Engineer: Which surface of the target does the binder cover?

Analyst: A highly charged patch on a bacterial 3-keto-disaccharide hydrolase domain-containing protein, where acidic loops lie alongside an arginine-rich stretch. The structures and binding effects we discuss are all computed, not measured.

Engineer: The target sequence is: MIGDRRSNAVESQVRYDFTQPLEGWETVTGKWGVEDVPGASKGKALVQRATNNDFNVIVAPVGPYTDVDVTVRFKPISGREDASGGIVFRFSDGRYYVIRANALEDNFNLYYYDRGRRQITGARVKAPALGQWHKLHISAEHDHIKGWLNDQPLIDHRDSRFASGRIGLWTKADSITAFDDLVISPIKP

The starting minibinder, 67 residues long, is: QYDDYDEEAYRNPAGRPALARRHQLRDQREDLIDLLRNGAGDAPELLRELAAVMRAELEDLRARLRQ

Here is the predicted structure of the unmutated complex.
């Protein structure tokens, strides 16, 4: 549907199926574009194709949010060093949290980024299959951060470093990753 | 560059806990180096952490060579 909607109402959910050009999205790093991708809900997905950066981040043109629930589907298409997809949340001034899965690693990790990445916590999980669609889900309510991969609860942790900011998508290194069906829902106090 | 990584592990990552650990250690080393390069945090502490990760990488290599 329409993806350029500002959240100025308490309950406004925003959905991106990537059928339209990217209006107002902020590319922090990486090469992000809408492409035809097999298995995308409406045939098109947002794909990151840069292979020479440490991290690749794009930020949606909505928010900021303090408390938020986010889901997205992702497909790790290829990567030799990394084959990851992540949800960025509370992005502000180049600082953010990210929860990410990786087709090359048996873990599901919560990191923060502040002039470099540091792991906060993580869980063991069977690596999601390369070339398949998977679902990432996060919620942040005050300092309570939760994460799910394919509806499996894996992260349940408290961290108070960042209180608010925007929502984005993330890959590492040579990951070529598609994203679809991004849903951003404010959590009411 | 590509020639240095295990092609079988790339194709079959889910069943390879030792390869997953190797990736995690490499990621930790890279993250610490980035923080040091960017002047982010306490350099003596970051250097101690980096040394610990590099020792773990060496021990992982020794274990594989004994195998």
């Amino acid at each position: 549907m329409i993806g350029d909607r500002r959240s100025n109402a308490v309950e406004s959910q925003v959905r991106y199926d990537f059928t339209q050009p990217l209006e107002g999205w902020e590319t922090v790093t990486g090469k992000w574009g809408v492409e035809d991708v097999p298995g995308a809900s409406k045939g098109k997905a947002l794909v990151q194709r840069a292979t020479n950066n440490d991290f690749n981040v794009i930020v949606a043109p909505v928010g900021p949010y303090t408390d938020v629930d986010v889901t997205v589907r992702f497909k790790p298409i290829s990567g030799r060093e990394d084959a990851s997809g992540g949800i960025v949340f509370r992005f502000s001034d180049g600082r953010y949290y990210v929860i990410r899965a990786n087709a090359l690693e048996d873990n599901f990790n919560l990191y923060y980024y502040d002039r470099g990445r540091r792991q906060i916590t993580g869980a063991r999980v069977k690596a999601p299959a390369l070339g398949q669609w998977h679902k990432l889900h996060i919620s942040a309510e005050h300092d309570h951060i939760k994460g799910w991969l394919n509806d499996q609860p894996l992260i349940d942790h408290r961290d108070s470093r960042f209180a608010s900011g925007r929502i984005g998508l993330w890959t590492k290194a040579d990951s070529i990753t598609a994203f679809d069906d991004l849903v951003i829902s404010p959590i009411k106090p | 560059q590509y020639d240095d990584y295990d092609e079988e592990a790339y194709r079959n990552p889910a069943g390879r806990p030792a390869l997953a650990r190797r990736h995690q250690l490499r990621d930790q080393r890279e993250d610490l180096i980035d923080l040091l390069r960017n002047g982010a945090g306490d350099a003596p502490e970051l250097l101690r952490e980096l040394a610990a990760v590099m020792r773990a990488e060496l021990e992982d290599l020794r274990a594989r060579l004994r195998q």

How do they meet?

Analyst: Mostly through the binder's first helix, which runs from the target's L104 and E105, past E81 and K172, to R115 through R118. The second helix also reaches R118. Each trial is compared with the best design so far, the reference.

Engineer: What does L46E do in the binder's second helix?

Analyst: It ranks far lower. L46 only grazes the target's R118, and with glutamate there, no reliable binding pose emerges. An acid near arginine sounds attractive, but the leucine may be needed for packing within the binder.

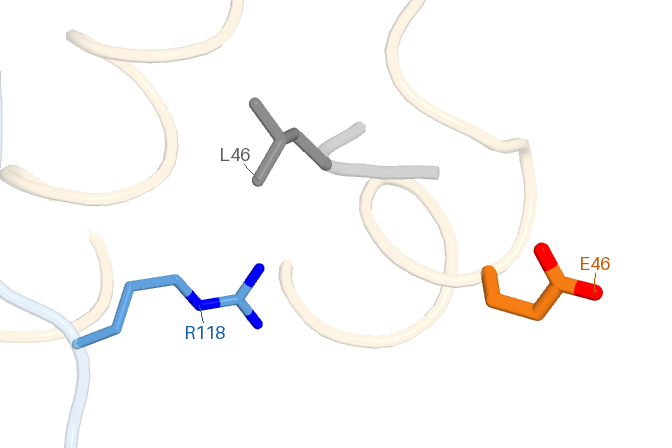
L46E near target R118, overlaid on the reference pose, with the old side chain gray, the new one orange and target residues blue. These views use one predicted model apiece and draw its polar contacts as dashes; only those that persist from model to model count as bonds in the text.

Engineer: And A20S, in the first helix?

Analyst: The predicted effect is positive, and this becomes the reference. Alanine hardly reaches the target's E105 and D106. Serine rests against both and hydrogen-bonds to the D106 backbone, so a small hydroxyl seems to suit this loop.

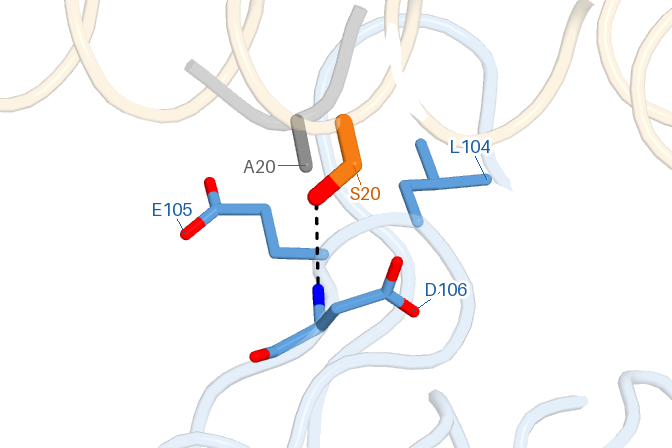
A20S beside target L104, E105 and D106.

Engineer: How about Y2P in the N-terminal loop, with R26K in the first helix?

Analyst: The pair ranks lower. Neither residue at position 2 holds a steady contact. R26 packs against the target's E81 and hydrogen-bonds to its backbone, whereas lysine forms a salt bridge with it. The pose shifts, and the binder's H23 loses its own hold on E81. Either change could be responsible.

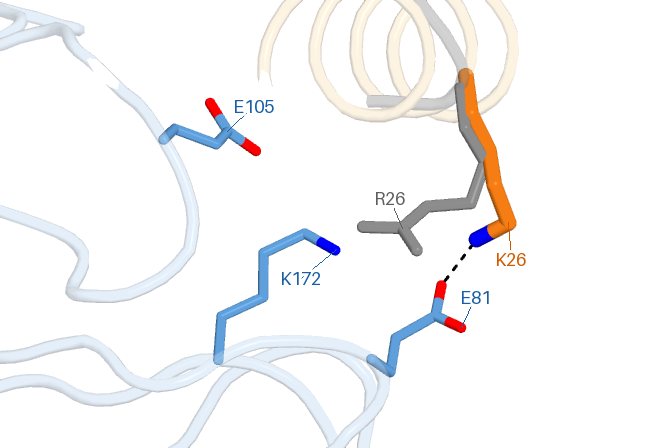
R26K with target E81, E105 and K172.

Engineer: What about Y5N, also in the N-terminal loop?

Analyst: The ranking barely moves, so the reference stays. Neither side chain engages the target consistently. The pose shifts, and the binder's S20 and Q24 stop packing on target D106 and N107 respectively, at no evident cost.

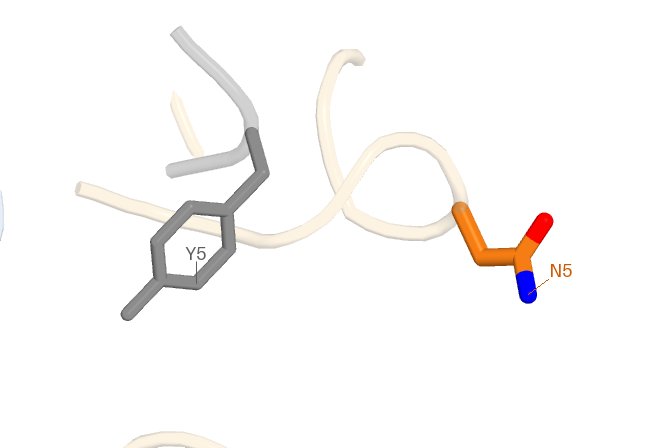
Y5N, with the old binder overlaid on the new pose and no target residue close enough to draw.

Engineer: Does Q24T, in the first helix, make a difference?

Analyst: The predicted effect is neutral, and it is not kept. Glutamine packs against the target's E105 and N107, while threonine hydrogen-bonds to them. The two arrangements appear to be worth about the same.

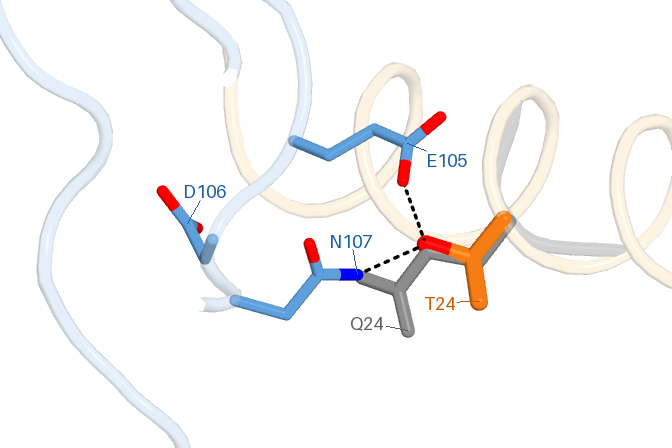
Q24T with target E105, D106 and N107.

Engineer: Suppose E30N in the first helix comes with E45Y in the second.

Analyst: That ranks much lower. In the reference, E30 forms a salt bridge with the target's K172, despite lying near the acidic E81, and E45 forms one with R118. With both charges gone, the model cannot place the binder with confidence. Lost charge pairing is a plausible cause, but neither change is isolated.

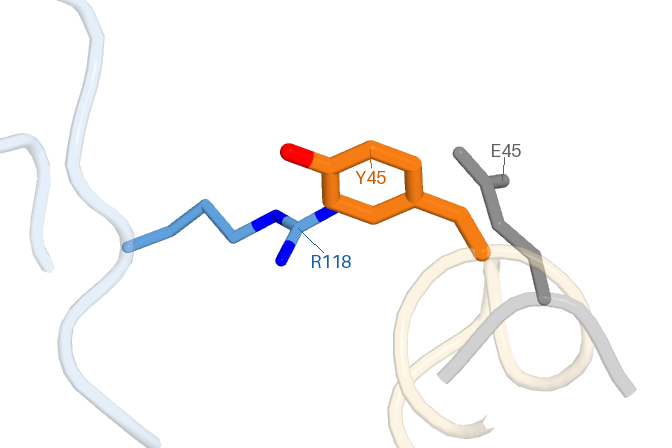
E45Y near target R118, overlaid on the reference pose.

Engineer: What does Y5D do?

Analyst: It ranks about level and is not carried forward. Aspartate, like tyrosine, finds no lasting partner on the target. The binder's Y10 gains packing against target G79 and R80, without a visible benefit.

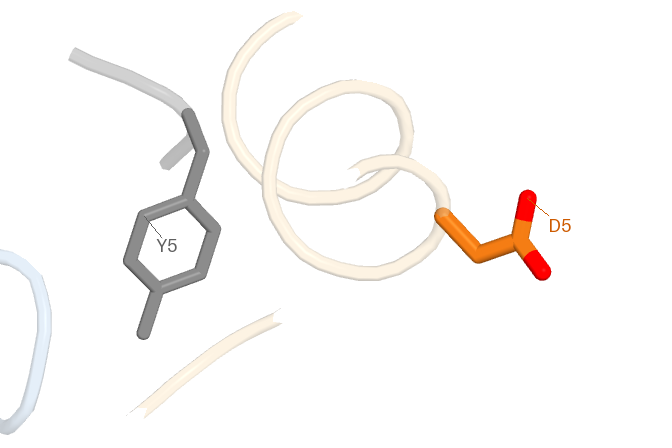
Y5D, with the old binder overlaid on the new pose and no target residue near enough to show.

Engineer: And Q1D, at the very tip of the chain?

Analyst: The predicted effect is negligible, leaving the reference in place. Position 1 has no stable target contact either way. The S20 packing on D106 and the Q24 packing on N107 drop out again, suggesting that they contribute little.

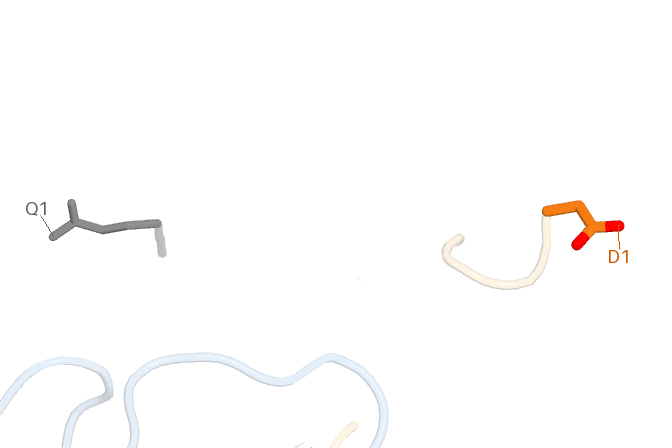
Q1D, with the old binder overlaid on the new pose and no target residue within drawing range.

Engineer: How does S20K fare?

Analyst: It ranks lower. Lysine extends the packing to the target's L104 and forms a salt bridge with D106, but serine's backbone hydrogen bond disappears, as does the Q24 contact with N107. I infer that a short, well-placed hydrogen bond is worth more here than a flexible charge, which water can also satisfy.

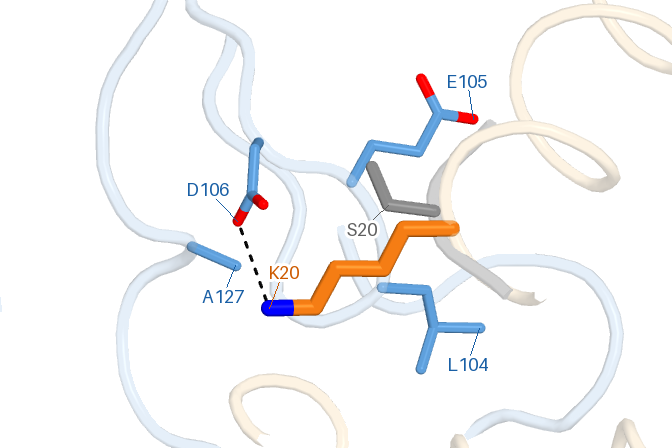
S20K among target L104, E105, D106 and A127.

Engineer: Take Y2W together with D31L, in the first helix.

Analyst: The predicted effect is strongly negative. Y2 has no regular target contact, whereas D31 packs against the target's R117 and forms a salt bridge with it. The variant yields no trustworthy pose. Leucine cannot pair with that charge, which makes D31L the likelier cause, though the bulky tryptophan may contribute.

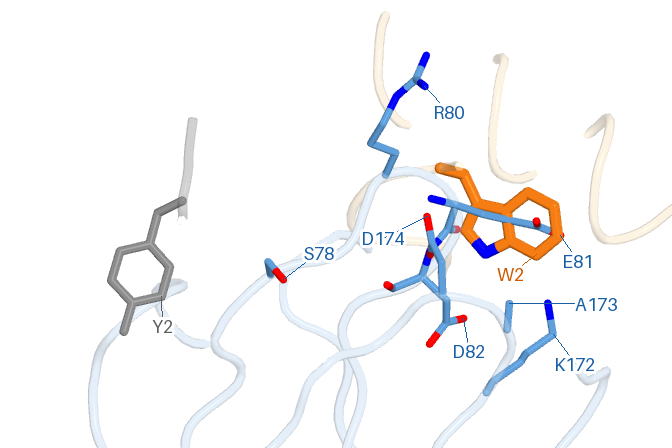
Y2W overlaid on the reference pose, with target R80, E81, D82 and K172 among the residues drawn.

Engineer: What happens with D34L, about a turn further along?

Analyst: It ranks higher and becomes the new reference. D34 sits close to the target's D54, where like charges should repel. Leucine removes that charge and packs against G116, whose lack of a side chain leaves the backbone accessible. The pose shifts, and Q24 loses its contact with N107. Both the relieved repulsion and the new packing probably help.

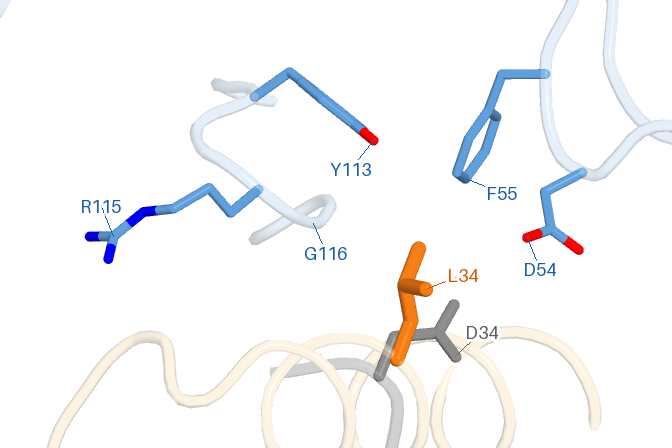
D34L with target D54, F55, Y113, R115 and G116.

Engineer: And L35Y, next door?

Analyst: This one ranks far lower. L35 lies against the target's G116 and R118, and with tyrosine the binder has no convincing placement. The larger, rigid ring may not fit so close to the target's backbone.

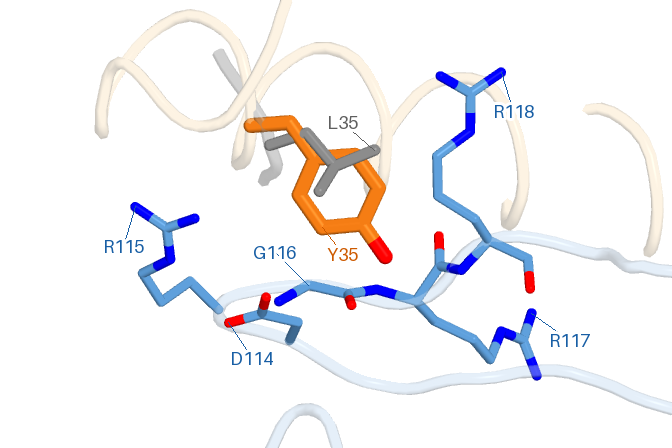
L35Y overlaid on the reference pose, beside target residues D114 through R118.

Engineer: What comes of L46I?

Analyst: The ranking is essentially unchanged, so leucine stays. Both residues just brush the target's R118. Since isoleucine is tolerated and glutamate is not, hydrophobic character seems to matter more here than exact shape.

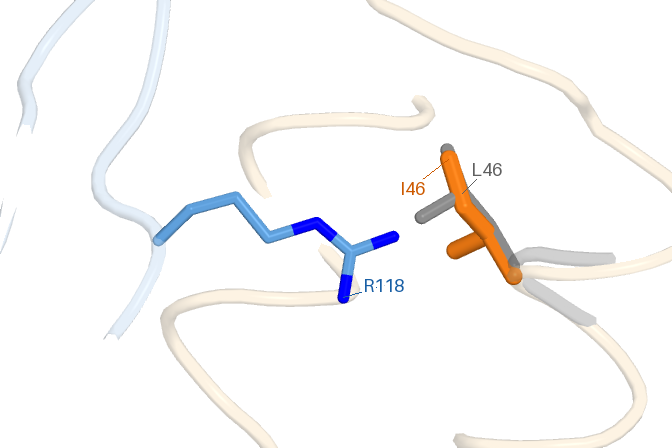
L46I near target R118.

Engineer: How about L35I with N38K, toward the end of the first helix?

Analyst: Together they have a large negative predicted effect. Isoleucine keeps the packing on the target's G116 and R118. Lysine still touches R115, but loses asparagine's hydrogen bond to its backbone and brings positive charge into an arginine-rich region. The pose also shifts, and the binder's H23 leaves target L104. N38K is the natural suspect, but isoleucine's different branching could matter too.

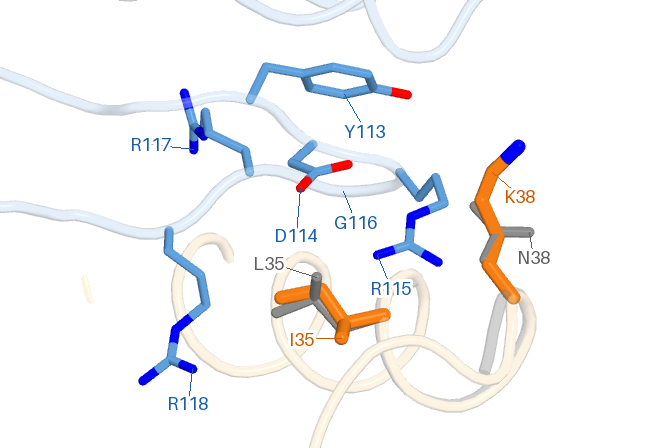
L35I and N38K along target residues Y113 through R118.

Engineer: What if Y5N is combined with R26M?

Analyst: The design ranks much lower. Y5 has no persistent target contact, while R26 packs on the target's E81 and hydrogen-bonds to its backbone. The variant's pose is too uncertain to interpret. Y5N alone is neutral on the earlier reference, which points toward methionine or the combination without settling it.

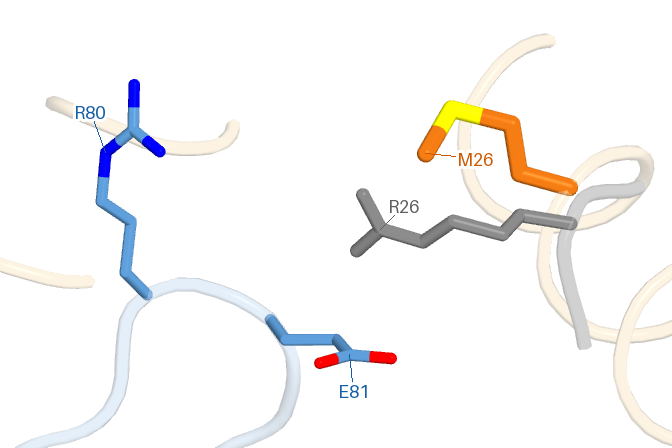
R26M overlaid on the reference pose, near target R80 and E81.

Engineer: And R26N by itself?

Analyst: It ranks about the same, so arginine is retained. Asparagine gives up the backbone hydrogen bond and scarcely reaches the target's E81. Those arginine contacts therefore look dispensable, and their loss alone does not explain the lysine and methionine trials.

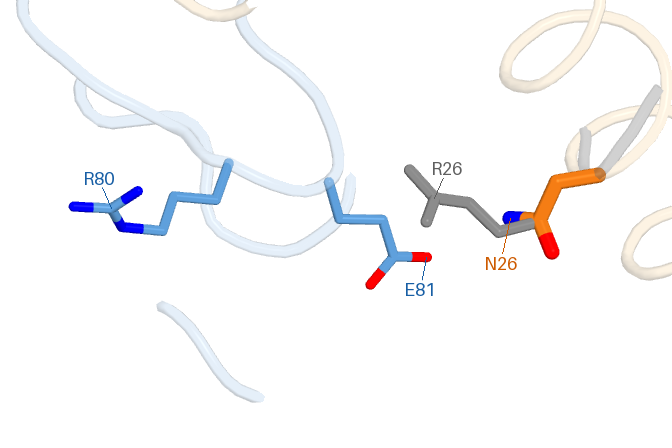
R26N near target R80 and E81.

Engineer: What do H23F and Q24E do together in the first helix?

Analyst: The predicted effect is positive, and both enter the reference. Phenylalanine keeps histidine's packing on the target's L104 and E105, but gives up the packing and backbone hydrogen bond at E81. Glutamate still rests against E105, now with a like charge, and gains a salt bridge to R124. The pose shifts as well. A more hydrophobic ring beside L104 and the new charge pair could each help, and this trial cannot separate them.

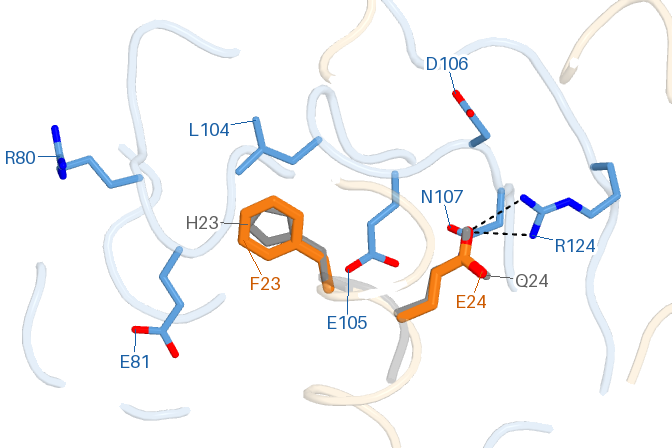
H23F and Q24E with target residues including E81, L104, E105 and R124.

Engineer: What about A18L, in the loop before the first helix?

Analyst: The predicted effect is neutral, and alanine stays. Neither residue keeps in contact with the target, so the extra bulk apparently has nothing to bind.

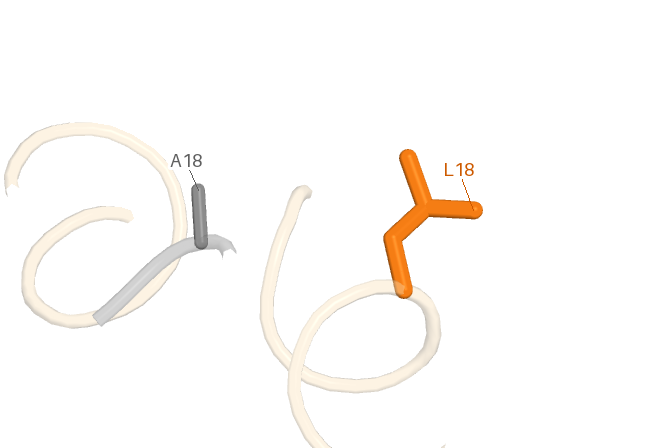
A18L, with the old binder overlaid on the new pose and no target residue close enough to appear.

Engineer: Which design is best overall?

Analyst: The one carrying A20S, H23F, Q24E and D34L. It ranks far higher than the start, and its interface is predicted with confidence.

Its sequence is: QYDDYDEEAYRNPAGRPALSRRFELRDQREDLILLLRNGAGDAPELLRELAAVMRAELEDLRARLRQ

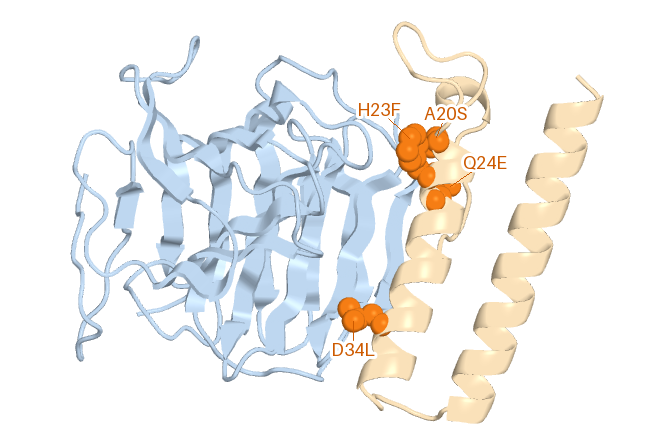
The whole final complex, with the target pale blue, the binder pale orange and side chains that differ from the start as orange spheres.

Engineer: So what does this target want from a binder?

Analyst: The predictions favor a helix that matches local charges and fits closely against the target's loops. At one end, that means a small hydrogen-bonding residue at binder position 20 for the D106 backbone, and F23 against L104 together with E24 reaching R124. The binder's Y10 and R16 also meet D106.

Along the middle, the favored design pairs its acidic D27 and E30 with the target's K172, D31 with R117, and E49 with R118, although none of these acids is tested alone. At the far end, it sets leucines at 34 and 35 against G116, and N38 against the R115 backbone. Position 46 prefers a hydrophobic residue, while 1, 5 and 18 show little effect from the changes tried.

The predictions argue against an acid at 34 or 46, lysine at 20 and tyrosine at 35. Less certainly, they discourage removing the acids that face K172, R117 and R118, or placing a positive charge beside R115.